User: The target is a thiol-disulfide isomerase from Burkholderiaceae.

Target sequence: MAVYFPERDAAAIAAALRAHPEGRLVACLCAEWCGTCRDYLTVWREQAARHPDDCFVWVDIETHADALGDIDIENFPTVLVQDAAGGAPQFYGTLLPHADTLARLLGRGAAMPAGAEAPPDLLGWLNPDGSGRSQQGESGV

Starting minibinder: MSEAGKKEADRRKKRRRIRNAKLYVKYNFPYDEKLRKRFERILEEAENDPSLTADEVAAILLEMLEVVKKESSPEDYERFAAFLSRLLSQ

Modelled complex:
């Protein structure tokens, strides 16, 4: 459907993830000051239109620094594909910024091999009520 | 905040500053490979120096900004300055 931006679409993202539990979170970690990123957003929009059950999210690393923490990103675009219900991601890593590369990735199933760096917990951030995150054992504040 | 918590917050801030600066340099200095490689080396050395604080990393980045002012276009300087302003205010 549409590409979502968490800084303005937080409620819509959570709703989309809950409405399509068989779908995927498809997130791109990028930056506004990166020309490759700006060009790649067009590719993201095209694939979102072709995958209406998946939730396509554009995550600017400056805007969302607190949610992303100090994760190690060496290249743009960095892409996470993960079932909306959670679990091991189908993909987390750098993609060549080409339409056919993303299309082939999204046409595959199966989780990524182990050994990749752990992705940030985007589902916990973007769908806090549905991520499987425990609400018990509140930390002392 | 505990002293251990302050140290961890400083390490997180330091890593974020280096990470974002490395990405900025990679994607915004393709026109001058020599300057890009010079800055990449500076940032790799900072990344590998556990004694640096987040404030000391900020000083290194501001020194890099002065190099851009002297050796690159006013447009490159203004873009890098705006980036650092946002990065260092976080």
């Amino acid at each position: 459907m549409a590409v979502y931006f968490p800084e303005r679409d937080a409620a819509a993202i959570a709703a989309a993830l809950r409405a399509h539990p068989e779908g995927r979170l498809v997130a791109c970690l990028c930056a506004e000051w990166c020309g490759t990123c700006r060009d790649y957003l067009t590719v993201w929009r095209e694939q979102a239109a072709r995958h209406p059950d998946d939730c396509f999210v554009w995550v600017d690393i400056e805007t969302h620094a607190d949610a992303l923490g100090d994760i190690d990103i060496e290249n743009f675009p960095t892409v996470l594909v993960q079932d909306a219900a959670g679990g091991a991601p189908q993909f987390y890593g750098t993609l060549l910024p080409h339409a056919d590369t993303l299309a082939r990735l999204l046409g595959r199933g199966a989780a990524m091999p182990a050994g990749a760096e752990a992705p940030p917990d985007l589902l916990g951030w973007l769908n806090p009520d549905g991520s499987g995150r425990s609400q018990q054992g509140e930390s002392g504040v | 905040m505990s002293e251990a918590g302050k140290k961890e917050a400083d390490r997180r801030k330091k890593r974020r500053r280096i990470r974002n600066a490395k990405l900025y340099v990679k994607y915004n200095f393709p026109y001058d490979e020599k300057l890009r490689k010079r800055f990449e080396r500076i940032l790799e050395e900072a990344e590998n120096d556990p004694s640096l604080t987040a404030d000391e990393v900020a000083a290194i980045l501001l020194e890099m900004l002065e190099v851009v002012k002297k050796e690159s276009s006013p447009e490159d300087y203004e873009r890098f300055a705006a980036f650092l302003s946002r990065l260092l205010s976080q």

Expert: All structures here, and all verdicts on whether binding rises, falls or holds, are computed rather than measured.

User: What does Arg15Lys/Asn20Gly/Tyr24Pro do to the binder? Arg15 forms a salt bridge with target Asp70, Asn20 grazes target Trp33, Ile61 and Glu62, and Tyr24 rests against that tryptophan.

Expert: It is predicted to weaken binding greatly, with no reliable pose. Glycine and proline probably destabilize the first helix.

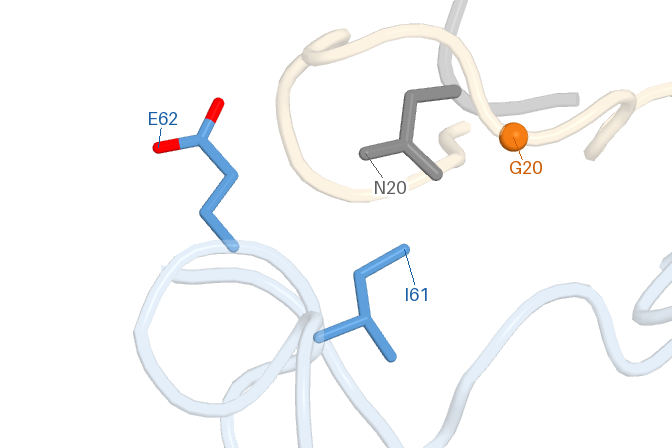
Asn20Gly overlaid on the parent's pose near Ile61 and Glu62, with the old side chain gray, the new orange and target residues blue. Throughout, dashed lines are the polar contacts of just the one model drawn; the text follows the consensus of the predictions, so the two can differ.

User: And Tyr24Met/Gln90Met? Terminal Gln90 hydrogen-bonds to the backbone of target Glu62.

Expert: This candidate underperforms in silico. Met24 still meets target Trp33, but Met90 has no stable partner, and binder Asn28 loses its bond to the Trp33 backbone. Either loss could matter.

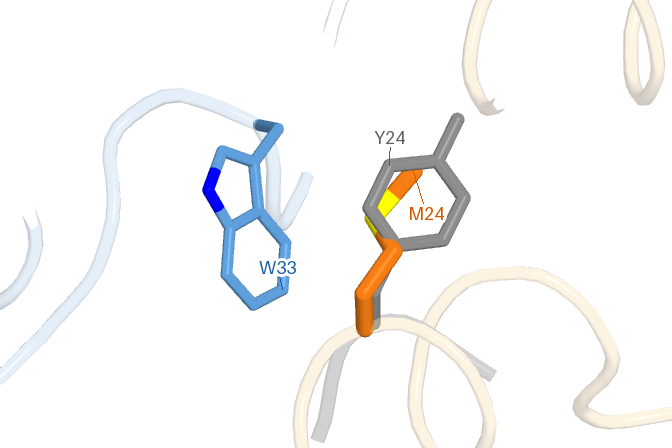
Tyr24Met beside target Trp33.

User: How about Arg12Asn/Tyr24Lys/Phe83Leu? Arg12 brushes target Asp70, while Phe83, in the fourth helix, packs against target Trp33.

Expert: Expect sharply reduced affinity. Lys24 and binder Arg19 gain salt bridges, and both replaced rings give way to side chains that still touch Trp33, but Asn28's backbone bond disappears. Added charge pairs apparently cannot replace aromatic packing.

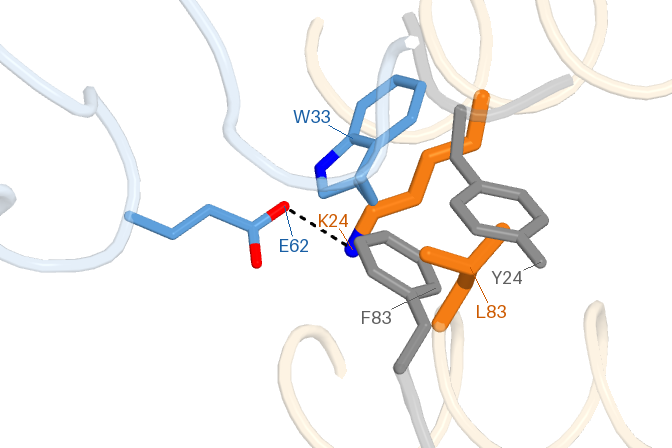
Tyr24Lys and Phe83Leu with target Trp33 and Glu62.

User: What about Asn20Arg/Phe83Leu/Arg86Glu? Arg86 pairs with target Glu62.

Expert: It comes out far behind in the prediction, lacking a dependable pose. Glu86 would face another acid, so repulsion may contribute.

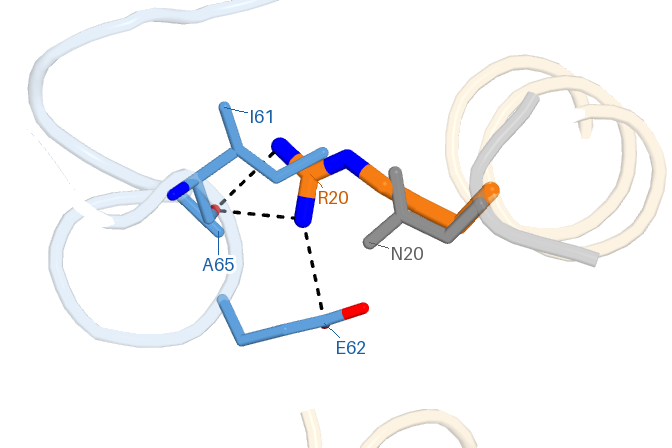
Asn20Arg near target Ile61, Glu62 and Ala65.

User: And Asn20Ile/Tyr24Leu/Arg86Asn, at positions facing target Trp33, Ile61 and Glu62?

Expert: Binding is predicted to weaken. Ile20 packs against target Ile61, Glu62 and Ile71, and Leu24 retains Trp33, but Asn86 offers Glu62 only a neutral hydrogen bond. Binder Arg19 and Lys26 also lose backbone bonds, perhaps outweighing the new packing.

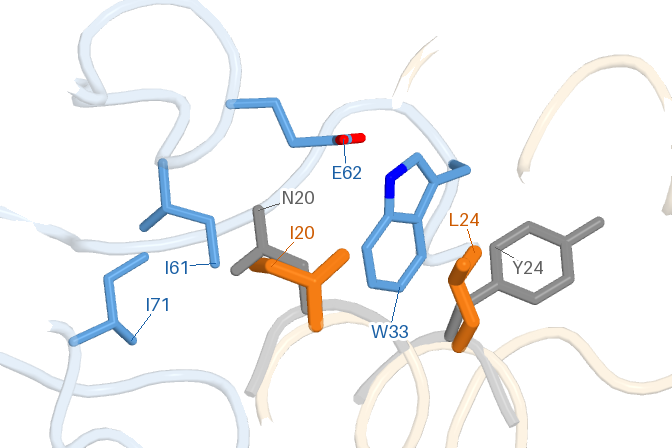
Asn20Ile and Tyr24Leu among target Trp33, Ile61, Glu62 and Ile71.

User: What of Arg19Tyr/Tyr24Val/Asn28Tyr? Arg19 bonds to the target backbone at Gly69 and Ile71, Asn28 at Trp33.

Expert: The candidate underperforms badly in silico, and its placement is uncertain. Tyrosine probably cannot reproduce arginine's reach toward several backbone carbonyls.

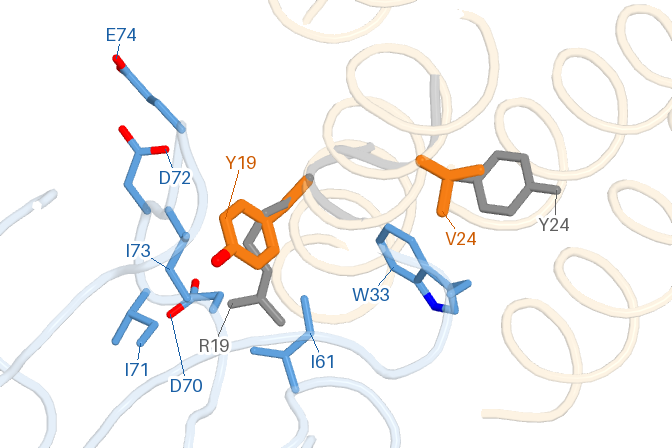
Arg19Tyr and Tyr24Val overlaid on the parent's pose near target Trp33 and Ile71.

User: And Lys26Phe/Tyr27Lys? Lys26 bonds to target Asn75 and the Glu74 backbone. Tyr27 lies against target Cys34, Asn75 and Phe76, bonding to the Phe76 backbone.

Expert: A large drop in affinity is expected, and no convincing complex forms. Losing tyrosine's combined packing and hydrogen bonding is a plausible cause.

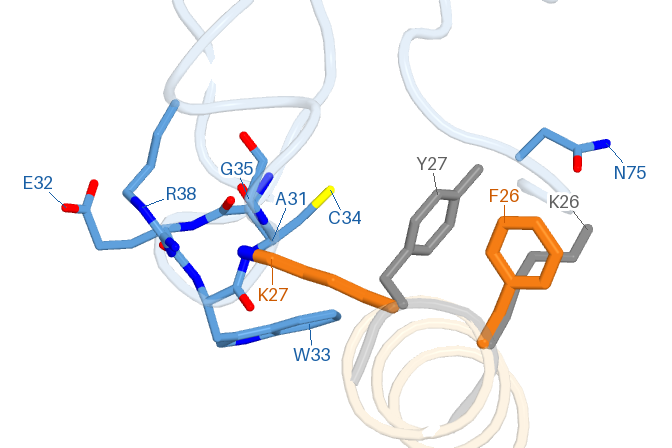
Lys26Phe and Tyr27Lys overlaid on the parent's pose near target Cys34 and Asn75.

User: How does Arg12Gln/Tyr24Phe fare, beside target Asp70 and Trp33?

Expert: It comes out behind in the prediction. Gln12 packs against Asp70 and Phe24 against Trp33, while binder Lys26 loses its bond to the target's Glu74 backbone. Packing increases elsewhere, so the contacts hardly explain the decline.

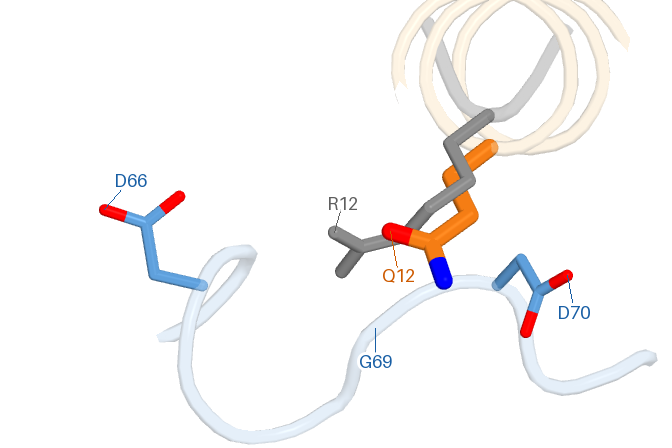
Arg12Gln near target Asp66, Gly69 and Asp70.

User: And Tyr24Phe/Phe83Arg, changing both rings against target Trp33?

Expert: This is predicted to weaken binding severely. Both still touch Trp33, and Arg83 pairs with target Glu62, but Asn28's backbone bond is lost. A charge may suit this hydrophobic contact poorly.

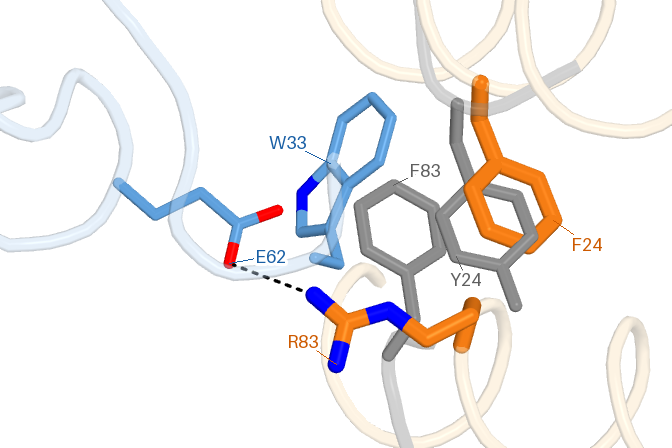
Tyr24Phe and Phe83Arg with target Trp33 and Glu62.

User: What about Lys22Arg/Glu47Ala? Neither residue touches the target consistently.

Expert: The pair is expected to enhance affinity and becomes the parent sequence. Neither new residue makes steady contact, though binder Arg19 now packs against target Ile73. Alanine might stabilize the second helix, but the cause is unclear.

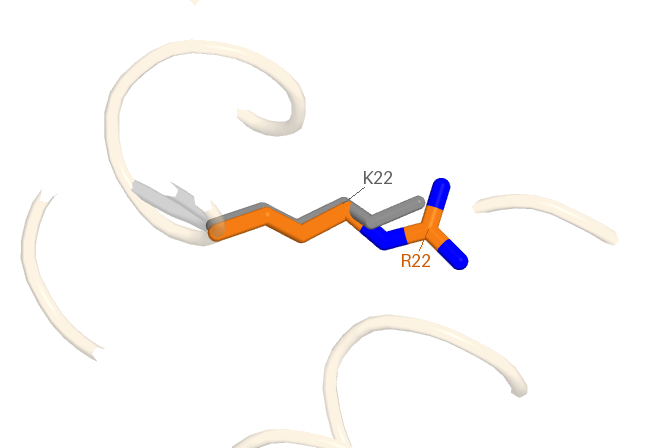
Lys22Arg, with no target residue close enough to draw.

User: From that parent, what does Arg19Gln/Leu23Val do? Arg19 holds the target backbone, and Leu23 nestles among target Trp33 and Ile73 through Phe76.

Expert: It falls far behind in the prediction, with no trustworthy pose. Both replacements are shorter and may not reach their partners.

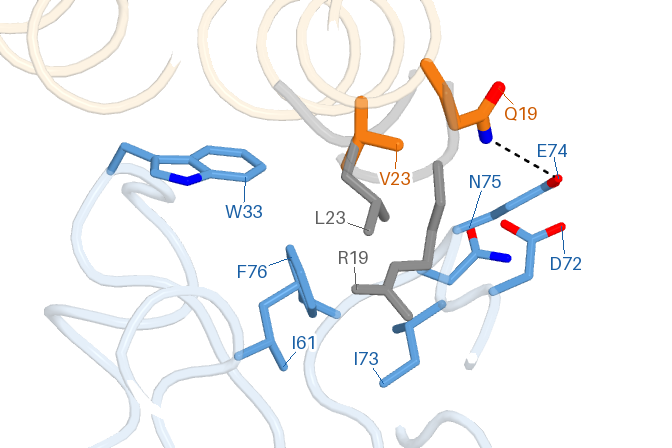
Arg19Gln and Leu23Val near target Trp33, Ile73 and Phe76.

User: And Arg12Glu/Arg15Lys/Tyr24Met? Both arginines now lie against target Asp70, and Tyr24 against target Trp33.

Expert: Predicted affinity falls steeply. Lys15 preserves the salt bridge and Met24 the tryptophan contact, while Glu12 only skims Asp70. Placing like charges together may hurt.

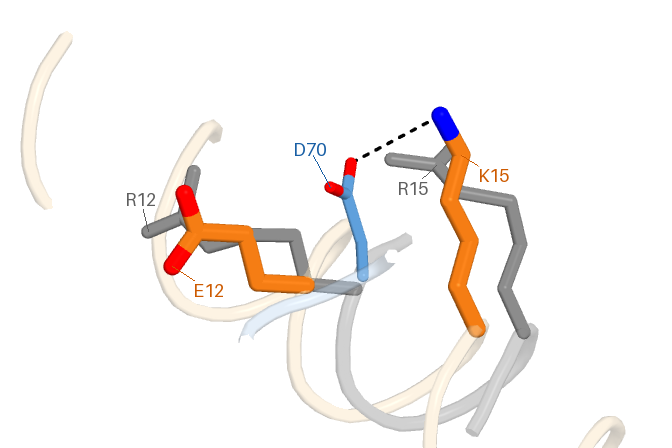
Arg12Glu and Arg15Lys beside target Asp70.

User: How about Arg12His/Leu23Phe, at the target's Asp70 and the patch between Trp33 and Phe76?

Expert: It underperforms heavily in silico, without a credible pose. Phenylalanine may be too bulky for leucine's place.

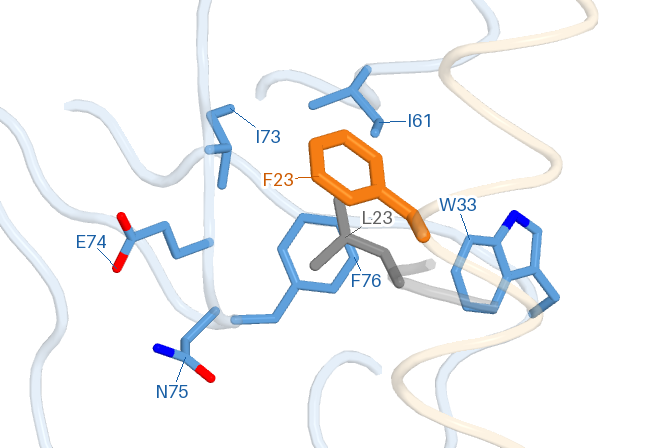
Leu23Phe among target Trp33, Ile73 and Phe76.

User: And Arg12Lys/Tyr27His? The old residues contact target Asp70, and target Cys34 and Phe76, respectively.

Expert: Binding is predicted to be much weaker. Lys12 loosens from Asp70. His27 keeps the packing and bonds to target Thr36 and Asn75, but misses the Phe76 backbone, suggesting that tyrosine's longer reach matters.

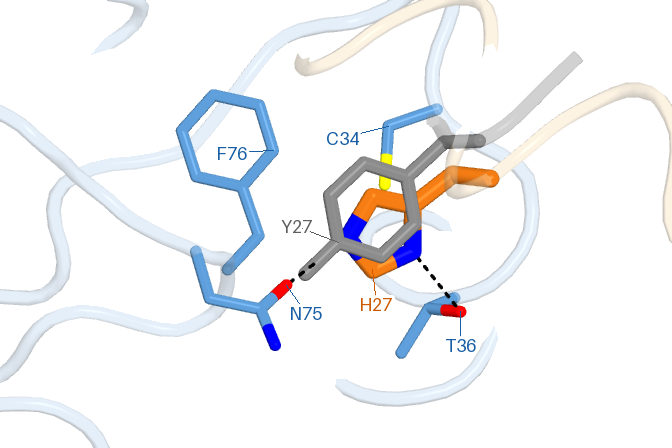
Tyr27His with target Cys34, Thr36, Asn75 and Phe76.

User: What of Arg15Lys/Leu23Phe, changing the salt bridge to target Asp70 and the packing near target Phe76?

Expert: It lands far behind in the prediction, with no settled pose. Both Phe23 candidates share that fate, consistent with crowding, though neither isolates the substitution.

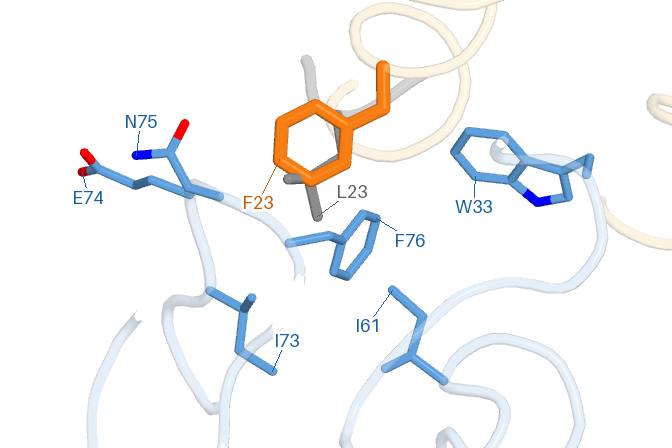
Leu23Phe near target Trp33 and Ile73 through Phe76.

User: And Arg19Leu/Leu23Ile/Arg86Lys? These residues engage the target's Gly69 and Ile71 backbone, Trp33 patch and Glu62, respectively.

Expert: This is expected to reduce affinity drastically, and the pose is unreliable. Leucine's side chain cannot donate hydrogen bonds, and isoleucine's earlier branching may fit position 23 poorly.

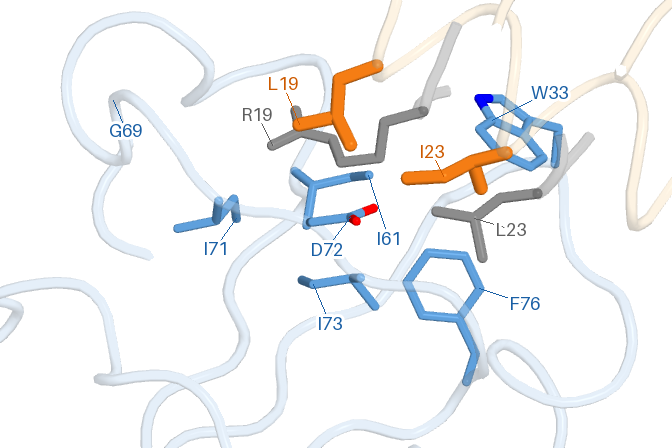
Arg19Leu and Leu23Ile near target Trp33, Gly69, Ile71 and Phe76.

User: How does Arg15Asn/Tyr24Val do, opposite target Asp70 and Trp33?

Expert: In silico, it underperforms by a wide margin. Asn15 forfeits the salt bridge. Val24 still touches Trp33, but binder Leu23, Asn28 and Phe83 lose their contacts with it, suggesting that the surrounding cluster loosens.

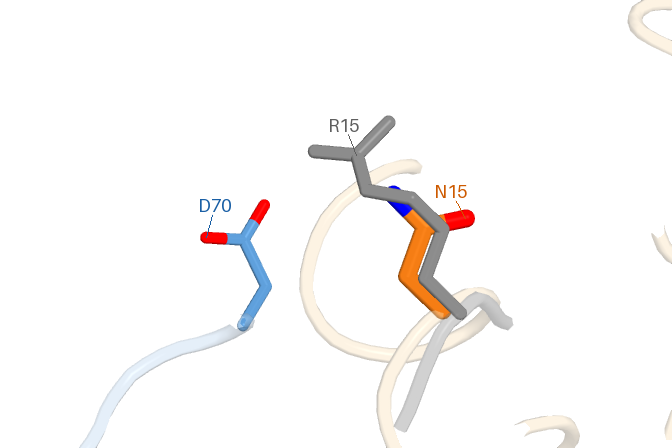
Arg15Asn beside target Asp70.

User: And Lys26Leu/Lys34Arg/Glu56Asp? Lys26 now bonds only to target Asn75, and the other two have no steady target partner.

Expert: This candidate outperforms in silico and becomes the parent sequence. Leu26 just brushes target Glu74 and Asn75, while binder Arg34 and Asp56 make no steady contact. Binder Tyr27 takes up a bond to Asn75, perhaps making the lysine dispensable, although Leu23 loses contact with Glu74. No single substitution can be credited.

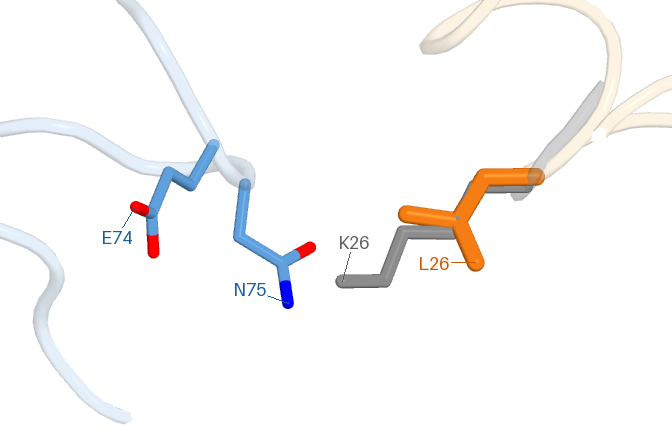
Lys26Leu near target Glu74 and Asn75.

User: Which design is best overall?

Expert: That one, carrying Lys22Arg/Lys26Leu/Lys34Arg/Glu47Ala/Glu56Asp. It is predicted to bind more strongly than the start, with a confidently modelled interface in which Arg22 now bonds to the target backbone at Ile73 and Glu74.

Final sequence: MSEAGKKEADRRKKRRRIRNARLYVLYNFPYDERLRKRFERILEEAANDPSLTADDVAAILLEMLEVVKKESSPEDYERFAAFLSRLLSQ

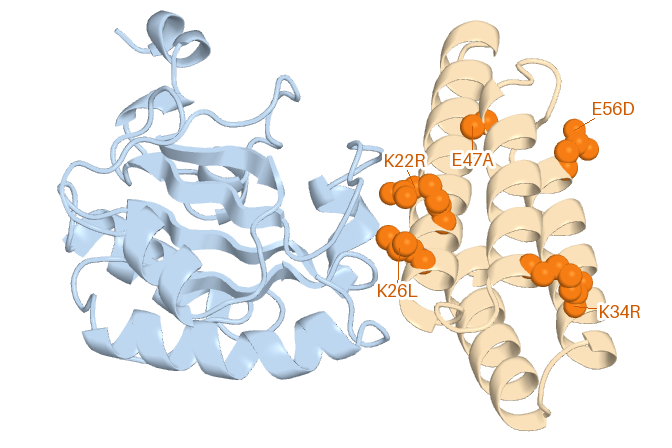
The final complex, with the target pale blue, the binder pale orange and substituted side chains as orange spheres.

User: What does this target want from a binder?

Expert: The predictions favor hydrophobic packing around target Trp33, supplied by binder Leu23, Tyr24 and Phe83, with Asn28 bonding to its backbone. Tyr27 adds a ring against target Cys34 and Phe76 and a hydroxyl suited to backbone bonding.

They also favor long, positively charged hydrogen-bond donors: binder Arg12 and Arg15 at target Asp70, Arg19 and Arg22 along the backbone from target Gly69 to Glu74, and Arg86 at target Glu62, whose backbone Gln90 also holds. Binder position 26 tolerates leucine.

Since substitutions always came in groups, the cautions are inferences: avoid helix breakers, acids facing the target's acids, reshaping Leu23, shortening the interface arginines, and trading aromatic rings for extra salt bridges.